A tyrosine on a strand of RecU, the Holliday junction resolvase from Spiroplasma, lay in the middle of this binding site, with several side chains of an 88-residue minibinder gathered around it. All the structures here were computed, and every effect on binding comes from a calculation, with no experiment behind it.

The target: MTKSYFKTKTGCDYYGLYQGHYIEFESKESNQQKFNLNNFKTHQLQQLALVHNHHGISFIIIYFHYYDRYFILSYQKLIEWIKLMSTKQIPLLYFIENGHELFLVFPNFLDFEPILNQLINYI

The starting binder: MELKYLLNGNVLYVPSGILTKEEIEKIAKEYEEEVKKNLDDSYEPFSAEILYDEKTKKYYAAVFVKKKGEKVEPVYKNEKSGLLIYKR

That tyrosine was target Y15. The binder's last strand paired with the target's, with backbone hydrogen bonds from binder L84, Y86 and R88 to target L17, Y15 and D13. Replacements always refer to the binder.

## Round 1: Y5F+L84Y

After Y5F+L84Y, the binder was predicted to hold the target more loosely than the starting design did. Binder residue 5 went from grazing target L50 to packing against target F6, while residue 84 kept its backbone bond to target L17. Binder K4 lost target H54, but no contact clearly explained the decline.

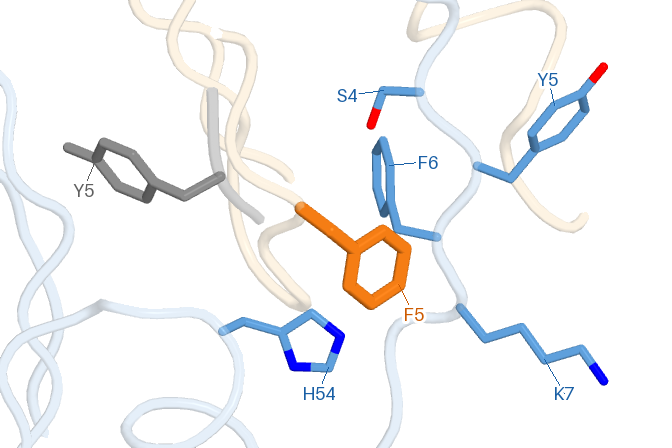
Y5F near target Y5, F6 and H54, with the old side chain gray, the new one orange and target residues blue. The close-ups each come from a single predicted structure, whose polar contacts are dashed; the text follows the consensus of the predictions, so the two can differ.

## Round 2: F64H+Y86V

Here's the deal with F64H+Y86V: predicted binding was far worse, and the pair produced no reliable pose. Binder F64 had rested against target Y15, L17 and Y22, and binder Y86 against Y15. Changing both rings may have stripped too much greasy surface from this patch.

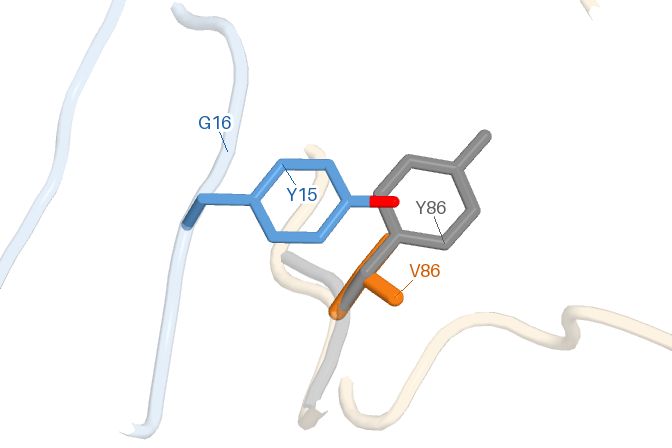
Y86V beside target Y15 and G16.

## Round 3: N8T+R88H

According to the prediction, N8T+R88H bound worse than the current lead, still the starting design. Binder residue 8 traded a hydrogen bond with target T10 for packing on Q47. Histidine at 88 kept the bonds to the target's C12 and D13 backbone but lost the salt bridge to E24. Either replacement could have been responsible.

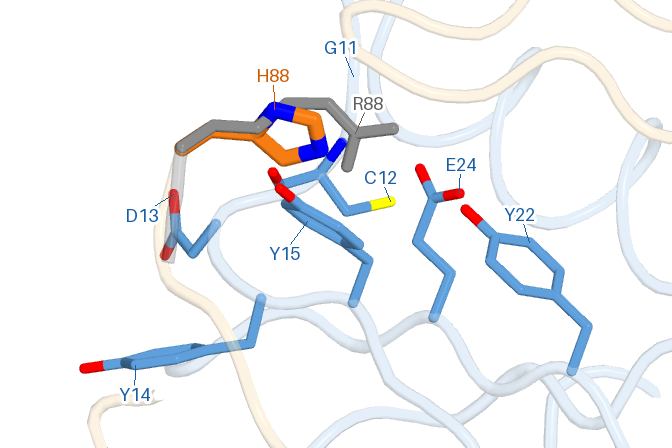
R88H among target C12, D13, Y15 and E24.

## Round 4: L51V+E54L

L51V+E54L yielded a binder computed to be about equivalent to the lead, which stayed. Binder L51 had covered target G20, H21 and Y22, whereas the shorter valine only brushed G20. Residue 54 lost a faint contact with target H21. The reduced packing apparently cost little.

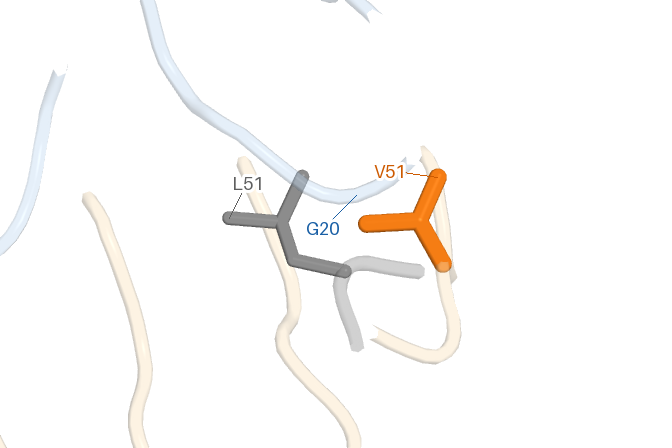
L51V beside target G20.

## Round 5: D53Y

After D53Y, the binder was predicted to grip the target more tightly, and it became the lead. The aspartate had hydrogen-bonded to target H55. The tyrosine packed against both H55 and I123, the target's last residue, and hydrogen-bonded to the I123 backbone. A broad ring probably suited this spot because it could span both.

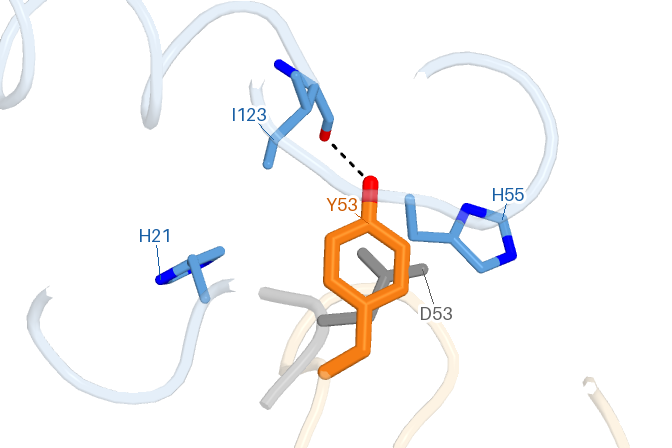
D53Y near target H21, H55 and I123.

## Round 6: Y5F+N8S

With Y5F+N8S, the story was one of about the same predicted binding, so the lead stayed. Binder residue 5 exchanged packing on target F6 for glancing contacts with target Y5 and L50. Residue 8, without a steady partner in this lead, now just skimmed target Y15 and Y22.

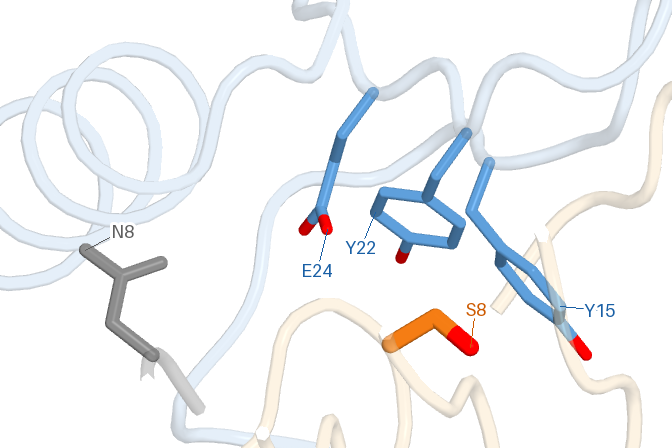
N8S near target Y15, Y22 and E24.

## Round 7: L7K+R88N

The prediction had L7K+R88N binding better than the lead, and both replacements were carried forward. Binder L7 had made no lasting contact. The lysine packed against target T10, H43 and Q46 and formed hydrogen bonds with T10, Q46 and Q47, partly through its backbone. Its long chain and polar tip plausibly suited this polar patch.

Asparagine at 88 gave up the salt bridge to target E24, but kept the bonds to C12 and D13 and added one to the T10 backbone. Binder N8 now hydrogen-bonded to E24. The salt bridge was thus dispensable here, though neither replacement could claim the gain alone.

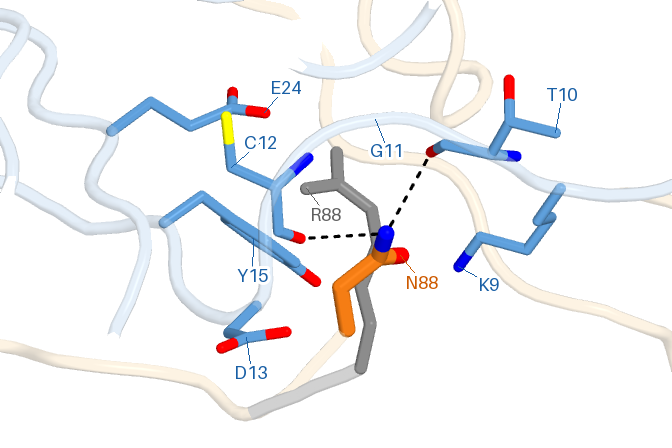
R88N among target T10, C12, D13, Y15 and E24.

## Round 8: Y60R+L83F

Y60R+L83F gave a binder modelled as roughly equal to the lead, and was set aside. Arginine at 60 kept the tyrosine's contacts with target H55 but lost its bond to the Y22 backbone. Phenylalanine at 83 added target F112 and L116 to the leucine's partners, Y18 and E113, without a net benefit.

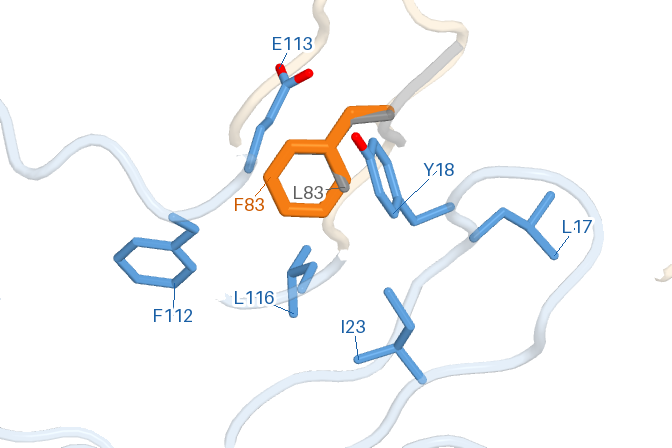
L83F among target Y18, F112, E113 and L116.

## Round 9: L51Q+F64Y

After L51Q+F64Y, the predicted hold was far looser than the lead's. Glutamine at 51 bonded to the target's G20 backbone but lost L17 and Y22. Tyrosine at 64 lost target Y15, and binder K7 let go of target T10. Both replacements brought polar groups to a largely hydrophobic patch, a likely source of the trouble.

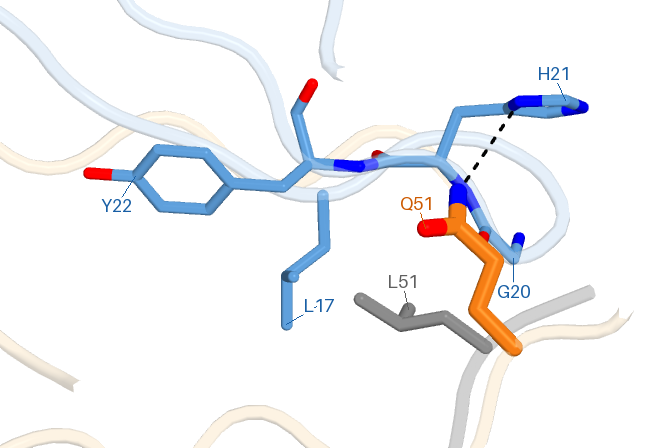
L51Q near target L17, G20, H21 and Y22.

## Round 10: N10E+K87R

The verdict on N10E+K87R was much weaker predicted binding. Binder N10 had hydrogen-bonded to target Y22, but the glutamate lay against target K3 and Y5 in a shifted pose, and binder K7 lost its bonds to target T10. Residue 87 stayed on target Y14. A new negative charge near target E24 may have been unwelcome, though it was not tested alone.

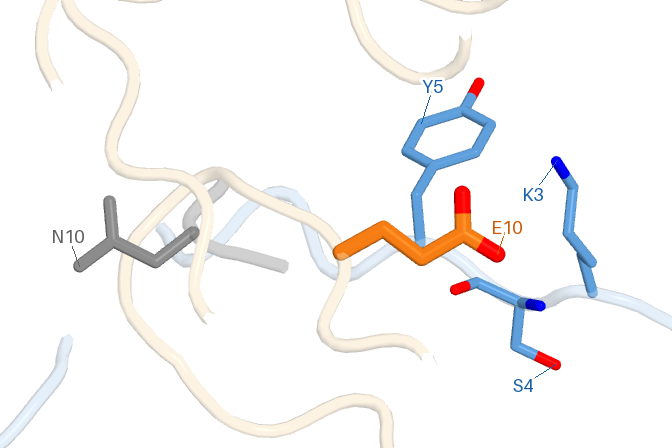
N10E beside target K3, S4 and Y5.

## Round 11: Y53H+Y60R

According to the prediction, Y53H+Y60R bound better than the lead and took its place. Histidine at 53 preserved the packing on target H55 and I123 with a smaller ring. Residue 60 left target Y22 and H55 for a hydrogen bond to the H54 backbone. Y60R had brought no gain alongside L83F, so its effect may depend on its neighbors. The contacts did not settle why this pair helped.

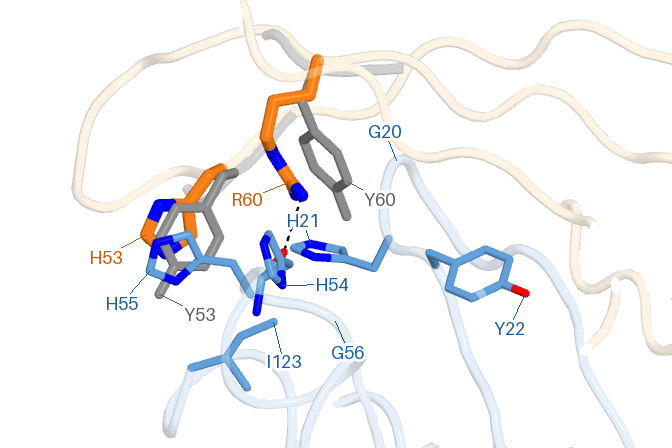
Y53H+Y60R near target Y22, H54, H55 and I123.

## Round 12: Y52N

Y52N, applied to the new lead, yielded a looser binder in the calculation. The backbone bond to target G20 survived, while binder I85, some way off, lost target F112. The local contacts offered no explanation, though the tyrosine might have helped support the binder's own strand.

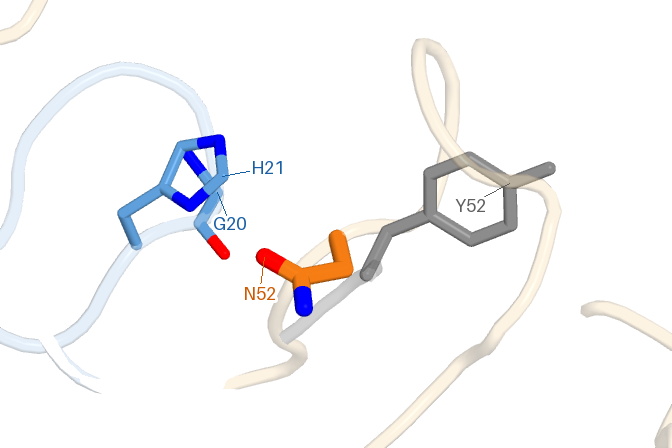
Y52N beside target G20 and H21.

## Round 13: L51H

After L51H, the binder was expected to hold on far more loosely than the lead. The histidine lay against target Q19 and G20, abandoning H21 and Y22. Nearby, binder Y52 lost its backbone bond to target G20 and binder H53 lost target H55. Since valine had been tolerated despite little packing, the problem was probably a polar, bulkier side chain unsettling this edge.

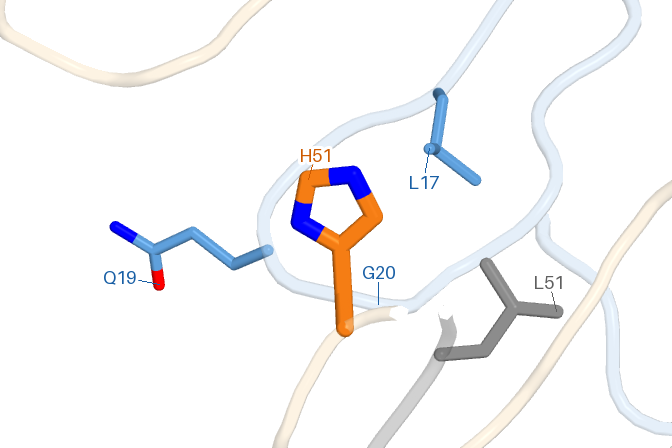
L51H near target L17, Q19 and G20.

## Round 14: F64N

Here's how F64N went: predicted binding was much worse. The asparagine still touched target Y15 but no longer Y22. Binder L51 also lost target Y22, and binder K7 lost packing on target T10 and H43. This lone replacement suggested that the nonpolar ring organized the surrounding interface, consistent with the rounds that put histidine or tyrosine there.

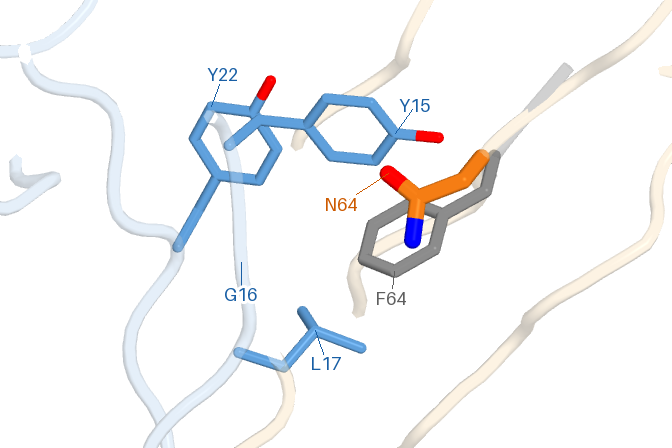
F64N near target Y15, L17 and Y22.

## Round 15: L83F

The prediction put L83F about level with the lead, which was kept. The leucine had packed against target Y18 and L116, and the ring reached I23, F112 and E113 as well. Touching more residues did not mean tighter modelled binding, perhaps because leucine already covered the useful surface.

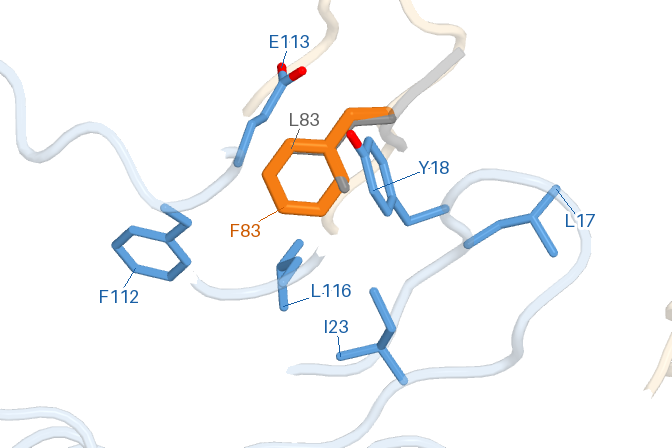
L83F among target Y18, I23, F112, E113 and L116.

## Round 16: K66Y+Y86L

K66Y+Y86L produced a binder computed to be far weaker than the lead. Binder residue 66 lost a marginal contact with target K9. Leucine at 86 retained both the backbone bond and the packing with target Y15, yet binder K7 lost target H43 and its bond to Q46. A flat ring at 86 may seat the strand better, but both tests of this position included a second replacement.

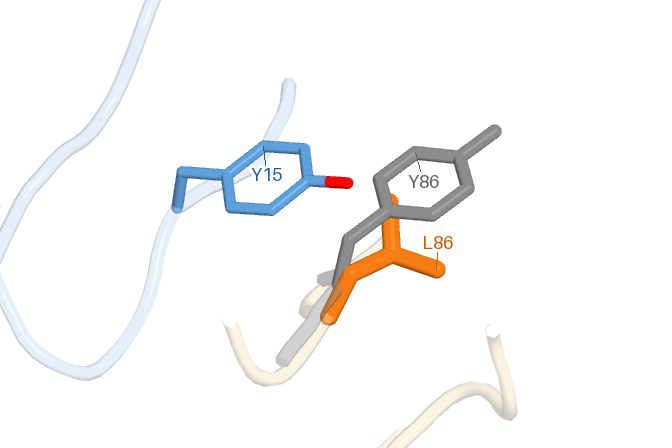
Y86L beside target Y15.

## What this target wants

The best design came from round 11. It carried L7K, D53H, Y60R and R88N, and was predicted to bind far better than the start, in a confidently modelled pose.

The final binder: MELKYLKNGNVLYVPSGILTKEEIEKIAKEYEEEVKKNLDDSYEPFSAEILYHEKTKKYRAAVFVKKKGEKVEPVYKNEKSGLLIYKN

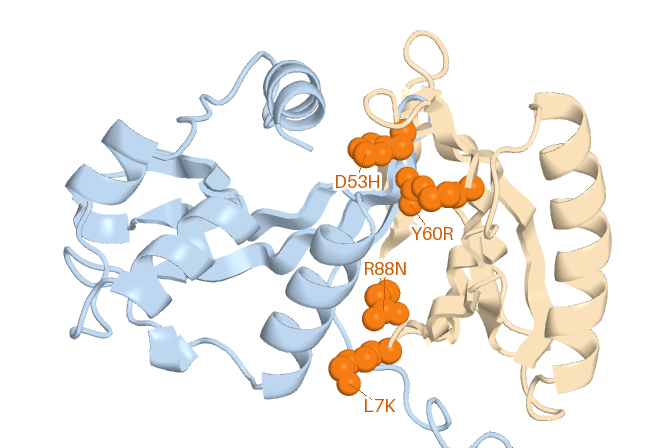
The final complex, with the target pale blue, the binder pale orange and side chains that differ from the start as orange spheres.

The predictions favor a binder that pairs its strand with the target's through positions 84, 86 and 88, and covers target Y15 and Y22 with nonpolar surface. That means phenylalanine at binder 64, an aliphatic side chain at 51 and probably tyrosine at 86. Tyrosine is also preferred to asparagine at 52, while leucine suffices at 83.

Around that core, they favor a ring at binder 53 against target H55 and I123, best seen as histidine paired with arginine at 60. Lysine at 7 together with asparagine at 88 suits the polar region around target T10 and Q46.

The main things to avoid are polar side chains at binder 51 and 64. On less direct evidence, the predictions also argue against glutamate at 10 and against giving up the ring at 86.